A tyrosine stands out from a helix at the center of this binding site, with a largely nonpolar patch on one side and a group of arginines on the other. It belongs to the target, a PadR N-terminal domain-containing transcription regulator from Anaerolineaceae.

Target sequence: MTEEFTGRPGRGMGRGHRHHQESGHGRGRGRAGRSGRHSLLAVRLVEPAVLVLVAEEARHGYTLLEELEKLGLKDLHPSKVYRTLRMMEDDLWIVSDWDADETQGPPRRVYRLTEEGKDVLCFWQKRLEENQQVVENILTRLREQPEQ

Starting minibinder, 72 residues: NEDLDRLELEFKYLMREIEEAAKSGATFEEMMELFERKAEKIEKKFPPSLWKHMFILMEAVEKEIEKLAAQQ

Computed backbone of the complex, before any changes:
């Protein structure tokens, strides 16, 4: 019973999707599951990253793409990022308007944080701190592995 | 840039499809669904170096969809 990240605090997105089975010896190729694993990690961080970036200041959408890359997020497919922004706006975490005063090209959307988004950002801060600890624990154990 | 010209052409064709859907009575949501689906397919044809330009084109198409829906 898992929901996609919709941003409500307290929604468990950690459904235990079943294990990826074994990676059989000599098995084929990058399976959709493995590729999806890397893409899923990036997608799961786009929402909190956008919230942080717009909490700092209102931003154009293309600027968000640039700043997300600076944060180290890979594989920022524009259609996925676009859809994520639409979903965040539908959930009222962010709001946008067309910036008619922009003089450096065609009109662009400017995204801003809402009061609801502030609450979601606070939830994300806590979750990110927990995830950071888990990642560091895993890395510590990996670094202790004998050289193979 | 040949890849940029091709990307812009793909979005021009996409916009024509959306306009035809609007003439056939498509709602805002139906036009947005068509747009998002086709944009995803276009994205797969082009290298990541053009993804920022693609995002800009996507916002431009969205603005046109808003205009078409407002005429309904």
């Amino acid at each position: 019973m898992t929901e996609e990240f919709t941003g409500r605090p307290g929604r468990g997105m950690g459904r235990g999707h079943r294990h990826h089975q074994e990676s059989g010896h000599g098995r084929g190729r990058g399976r959709a599951g493995r590729s999806g694993r890397h893409s899923l990690l990036a997608v799961r961080l786009v929402e909190p990253a956008v919230l942080v970036l717009v909490a700092e200041e209102a931003r154009h959408g293309y600027t968000l793409l640039e700043e997300l890359e600076k944060l180290g997020l890979k594989d920022l497919h524009p259609s996925k990022v676009y859809r994520t922004l639409r979903m965040m706006e539908d959930d009222l975490w962010i709001v946008s308007d067309w910036d008619a005063d922009e003089t450096q090209g065609p009109p662009r959307r400017v995204y801003r944080l809402t009061e609801e988004g502030k609450d979601v950002l606070c939830f994300w801060q806590k979750r990110l701190e927990e995830n950071q600890q888990v990642v560091e624990n895993i890395l510590t154990r990996l670094r202790e592995q004998p050289e193979q | 840039n040949e890849d940029l010209d091709r990307l812009e052409l793909e979005f021009k064709y996409l916009m024509r499809e959306i306009e035809e859907a609007a003439k056939s009575g498509a709602t805002f949501e139906e036009m947005m669904e068509l747009f998002e689906r086709k944009a995803e397919k276009i994205e797969k044809k082009f290298p990541p170096s053009l993804w920022k330009h693609m995002f800009i084109l996507m916002e431009a198409v969205e603005k046109e969809i808003e205009k078409l829906a407002a005429q309904q």

All structures and binding effects here are model predictions, and experiments might show otherwise.

The central tyrosine is the target's Tyr82. The binder's third helix lays Trp51 and Phe55 around target Pro78 and points glutamates toward target Trp98 and Arg109, while its second helix reaches target His77, Ser79 and Arg83. Mutations are always in the binder. Each variant is built on and compared with the reference, the best design so far.

Leucine in place of Phe28, asparagine in place of Glu43 and alanine in place of Phe55 greatly reduce predicted binding. Phe55 lies against target Gly61, Leu65, Pro78, Val81, Tyr82 and Leu85, whereas alanine reaches only Tyr82. Asn43 gives up hydrogen bonds to target His77 and Ser79, and position 28 has no lasting contact either way. Both the vacated patch and the missing bonds may contribute.

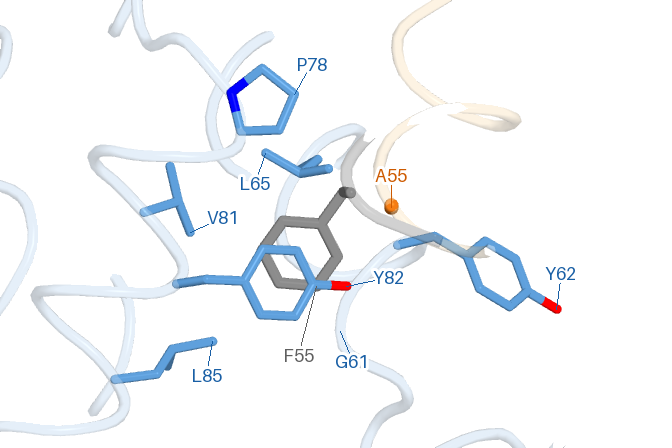
Alanine (orange) in place of Phe55 (gray), with target residues in blue, including Pro78, Val81 and Tyr82. These views use one predicted model apiece and draw its polar contacts as dashes; the text follows the consensus of the predictions, so the two can differ.

With methionine in place of Lys52 and proline in place of Phe55, the design ranks far worse. No reliable bound structure emerges. Proline probably distorts the third helix as well as removing the aromatic ring, and methionine cannot reproduce the lysine's salt bridge to target Glu66.

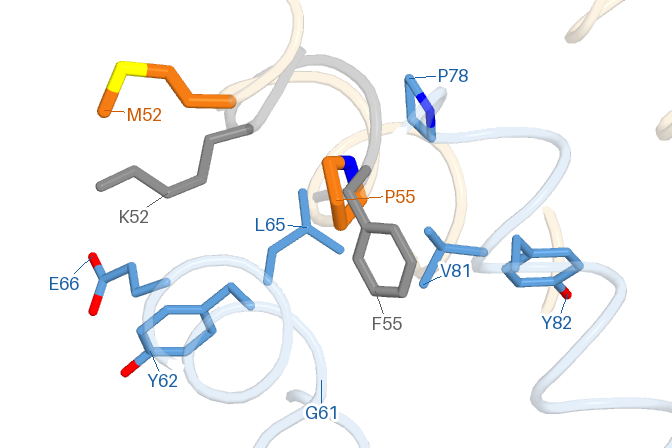
Proline in place of Phe55 and methionine in place of Lys52, overlaid on the reference pose near target Tyr62, Glu66 and Tyr82.

Asparagine in place of Glu43, leucine in place of Trp51 and aspartate in place of Glu59 give a predicted loss. The tryptophan spans target residues Asp75 to Pro78, but leucine meets only Pro78, and Asn43 loses the bonds to the target's His77 and Ser79 side chains. Asp59 finds new hydrogen bonds, so the cost may lie with the other mutations.

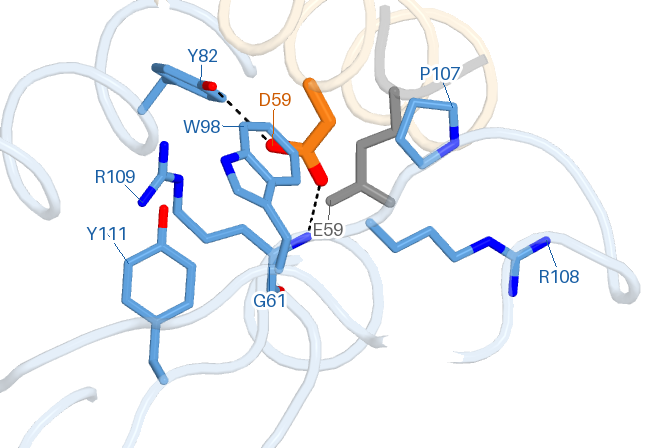
Aspartate in place of Glu59, near target Tyr82, Trp98 and Arg109.

Tyrosines in place of Glu40 and Glu59 leave predicted binding essentially unchanged. Tyr40 rests on target Ser79, and Tyr59 keeps the hydrogen bond to target Tyr111 while spreading onto Gly61 and Tyr82. Salt bridges elsewhere change partners, and gains and losses may cancel. The starting design remains the reference.

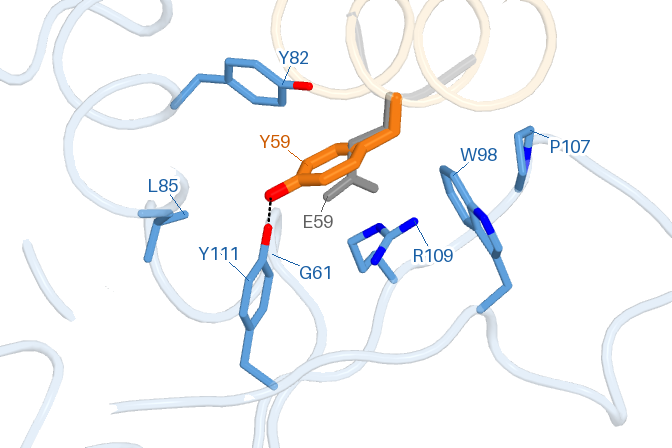
Tyrosine in place of Glu59, with the old binder overlaid on the new pose, near target Tyr82, Trp98 and Tyr111.

Tyrosine in place of Trp51 and aspartate in place of Glu59 improve predicted binding. Tyr51 keeps a ring against target His77 and Pro78 and adds a hydrogen bond to the histidine. The shorter Asp59 trades a bond to target Tyr111 for bonds to Tyr82 and the Arg109 backbone. Neither mutation is tested alone, but aspartate also appeared with Asn43 and Leu51, which suggests that those residues caused that earlier loss. This variant becomes the reference.

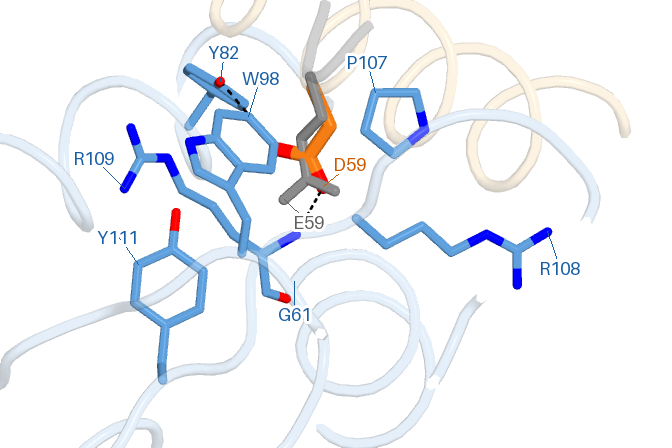
Aspartate in place of Glu59, among target Tyr82, Arg108, Arg109 and Tyr111.

Aspartate in place of Glu36, methionine in place of Glu40 and glutamate in place of Tyr51 are strongly disfavored by the calculation. Asp36 retains a salt bridge to target Arg86, and position 40 still only grazes the surface. Glu51 is the likelier cause, since it loses target His77 and brings a negative charge near target Glu69.

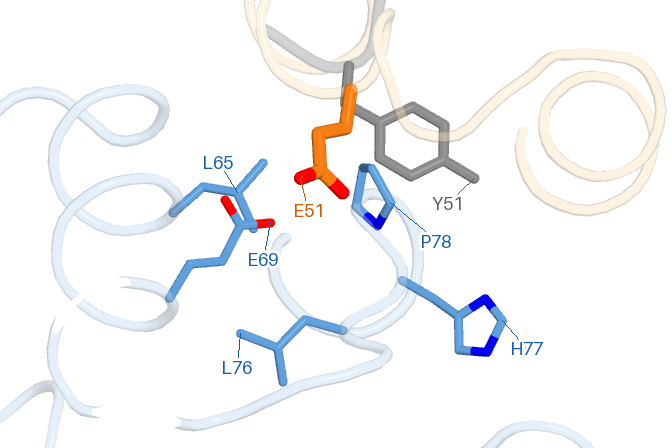
Glutamate in place of Tyr51, near target Glu69, His77 and Pro78.

A variant with leucine in place of Tyr51, glutamine in place of Lys52 and phenylalanine in place of Ala60 shows a large predicted loss. Leucine, lacking both ring and hydroxyl, lets go of target His77, and neutral Gln52 forfeits the salt bridge to target Glu66. Phe60 meets only target Pro107, as alanine does, and apparently offers little in return.

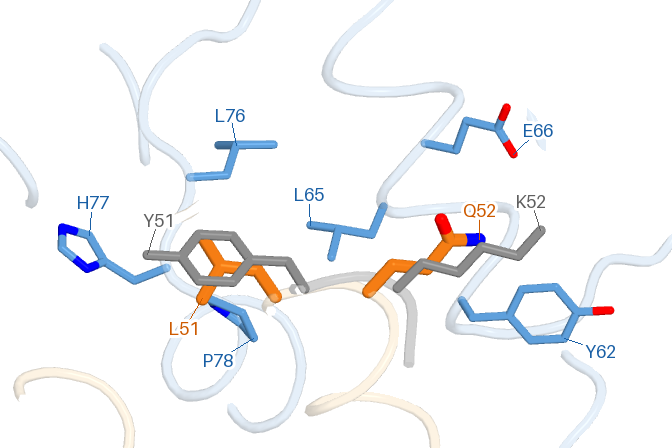
Leucine in place of Tyr51 and glutamine in place of Lys52, beside target Tyr62, Glu66, His77 and Pro78.

Leucine in place of Lys52, aspartate in place of Phe55 and alanine in place of the binder's Glu66 make the modelled interaction much weaker. The binder cannot be placed with confidence. A carboxylate would probably be costly to bury in the nonpolar patch, and the other mutations remove the charges that pair with target Glu66 and Arg109.

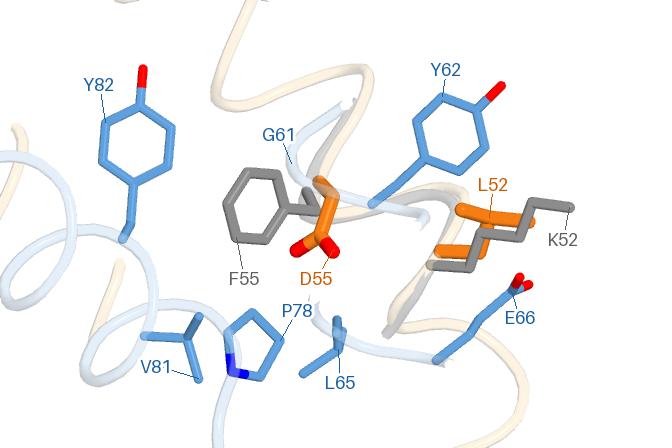
Aspartate in place of Phe55 and leucine in place of Lys52, overlaid on the reference pose near target Glu66, Val81 and Tyr82.

Histidine in place of Phe55, together with arginine in place of Lys63, ranks far worse. Arg63 preserves the contacts with target Trp98 and Pro107, while His55 loses target Pro78, Val81 and Leu85. A ring alone seems insufficient here, as histidine is smaller and more polar than phenylalanine.

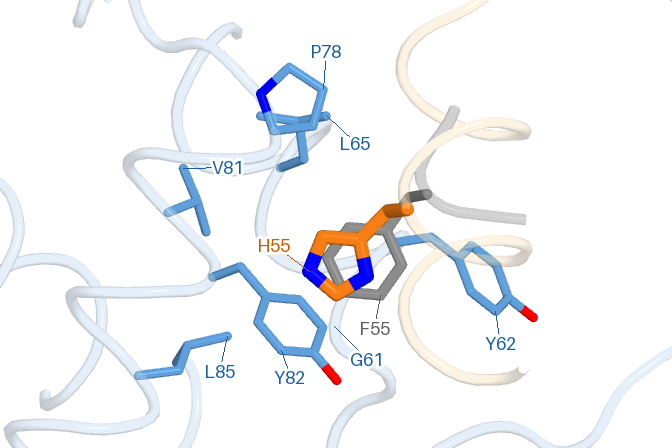
Histidine in place of Phe55, with target Tyr62, Pro78, Val81, Tyr82 and Leu85.

With isoleucine in place of Glu36 and arginines in place of Lys52 and Phe55, predicted binding is sharply reduced. Ile36 exchanges a salt bridge for packing against target Tyr82 and Arg83, and Arg52 fails to pair with target Glu66. Arg55 bonds to target Tyr111 but abandons the same nonpolar residues as histidine, plausibly the main cost.

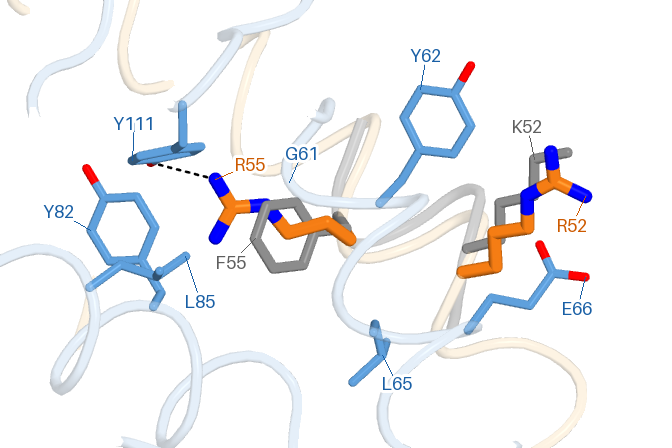
Arginines in place of Phe55 and Lys52, near target Tyr62, Glu66, Tyr82 and Tyr111.

Alanine in place of Glu40 and threonine in place of Ile56 weaken the modelled interaction. Position 40 hardly reaches the target in either form. Ile56 rests against target Tyr62 and Pro106, and the smaller, more polar threonine keeps only the proline, so lost packing is a reasonable explanation.

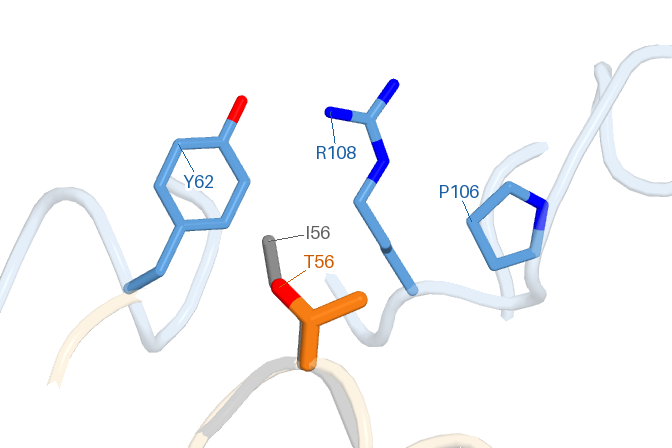
Threonine in place of Ile56, beside target Tyr62, Pro106 and Arg108.

Glutamine in place of Met32, tyrosine in place of Lys52 and arginine in place of Asp59 bring a large predicted loss. Gln32 gains a hydrogen bond to target Tyr82, but Tyr52 cannot form the lysine's salt bridge. Arg59 loses the aspartate's hydrogen bonds and, although it bonds to target Tyr111, sits close to target Arg109, which probably repels it.

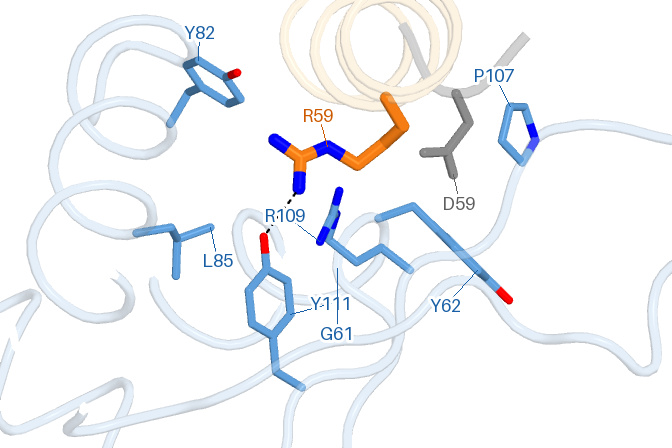
Arginine in place of Asp59, near target Tyr82, Arg109 and Tyr111.

Aspartate in place of Glu43, glutamine in place of Glu62 and lysine in place of the binder's Glu66 are disfavored by the calculation. Asp43 still bonds to target Ser79. Gln62 converts a salt bridge with target Arg109 into a hydrogen bond, while Lys66 loses that arginine and only brushes target Trp98. The target seems to prefer acidic partners here.

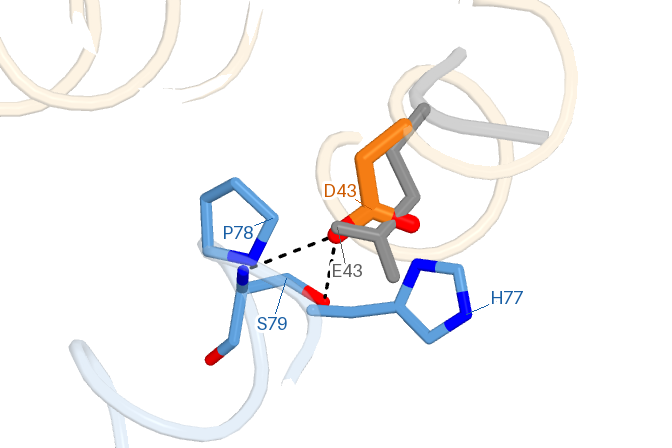
Aspartate in place of Glu43, beside target His77, Pro78 and Ser79.

Given glutamate in place of Tyr51 and lysine in place of its own Glu66, the binder ranks far worse. Each new residue faces a like charge, Glu51 near target Glu69 and Lys66 near target Arg109. Repulsion likely compounds the loss of hydrogen bonds to target His77 and Trp98.

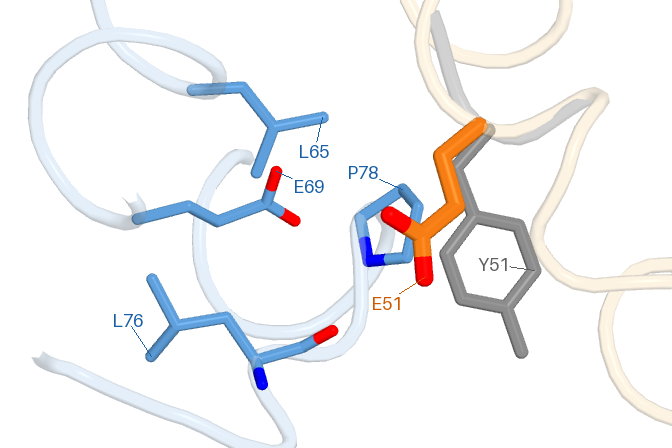
Glutamate in place of Tyr51, with the old binder overlaid on the new pose, near target Leu65, Glu69 and Pro78.

Glutamine in place of Phe55, aspartate in place of Ile56 and methionine in place of the binder's Glu66 reduce predicted binding severely. With no dependable pose, the new contacts are unknown. Polar groups now replace neighboring hydrophobic side chains, and methionine has no charge to offer target Arg109, so both parts of the site may suffer.

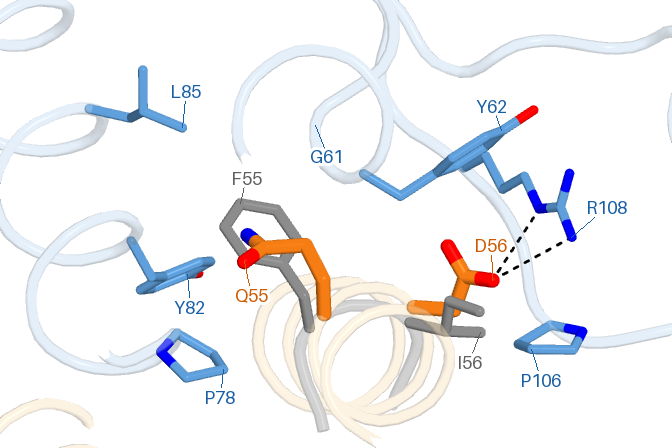
Glutamine in place of Phe55 and aspartate in place of Ile56, overlaid on the reference pose near target Tyr62, Tyr82 and Pro106.

Leucine in place of Glu36, asparagine in place of Lys44 and threonine in place of Ala60 yield a predicted gain. Leu36 gives up the salt bridge to target Arg86 and lies against Tyr82 and Arg83, while the binder's Glu29 and Glu33 pair with Arg86 and Arg83, respectively. Asn44 skims target His77, and Thr60 stays on target Pro107. Adding packing while the arginines remain paired may outweigh the loss of the binder's Tyr51 hydrogen bond, though no single mutation can be credited. This variant becomes the reference.

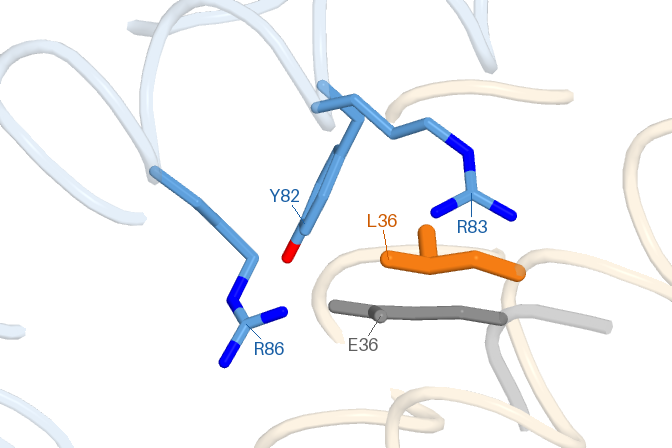
Leucine in place of Glu36, beside target Tyr82, Arg83 and Arg86.

That reference is the best design overall. It carries Leu36, Asn44, Tyr51, Asp59 and Thr60, ranks far better than the start in predicted binding, and has a confidently modelled interface.

Final sequence: NEDLDRLELEFKYLMREIEEAAKSGATFEEMMELFLRKAEKIENKFPPSLYKHMFILMDTVEKEIEKLAAQQ

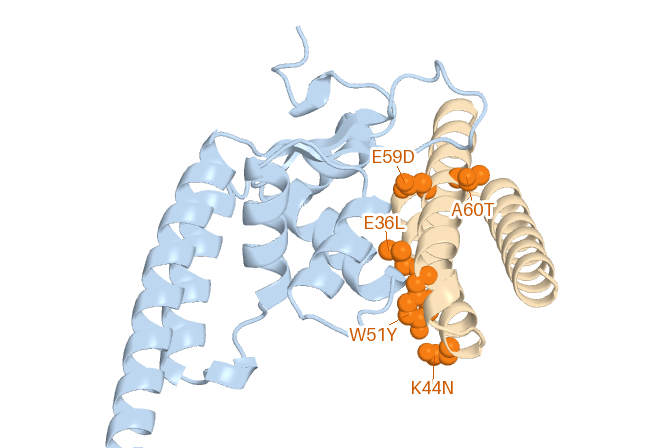
The final complex, with the target pale blue, the binder pale orange and side chains that differ from the start as orange spheres.

The predictions favor a binder that covers the target's nonpolar patch with phenylalanine at position 55, flanked by an aromatic residue at 51 for target His77 and Pro78 and a hydrophobic one at 56 for target Tyr62. Every variant that replaces Phe55 ranks far worse, although each carries other mutations too. Around this center, the calculations favor lysine at 52 opposite target Glu66, a carboxylate at 43 for target Ser79, and aspartate at 59 with glutamates at 62 and 66 toward target Tyr82, Trp98 and Arg109. Leucine suits position 36 when nearby glutamates serve the target's arginines. The choices they disfavor are small, polar or helix-breaking residues at 55, negative charge at 51, and positive charge at 59 or 66.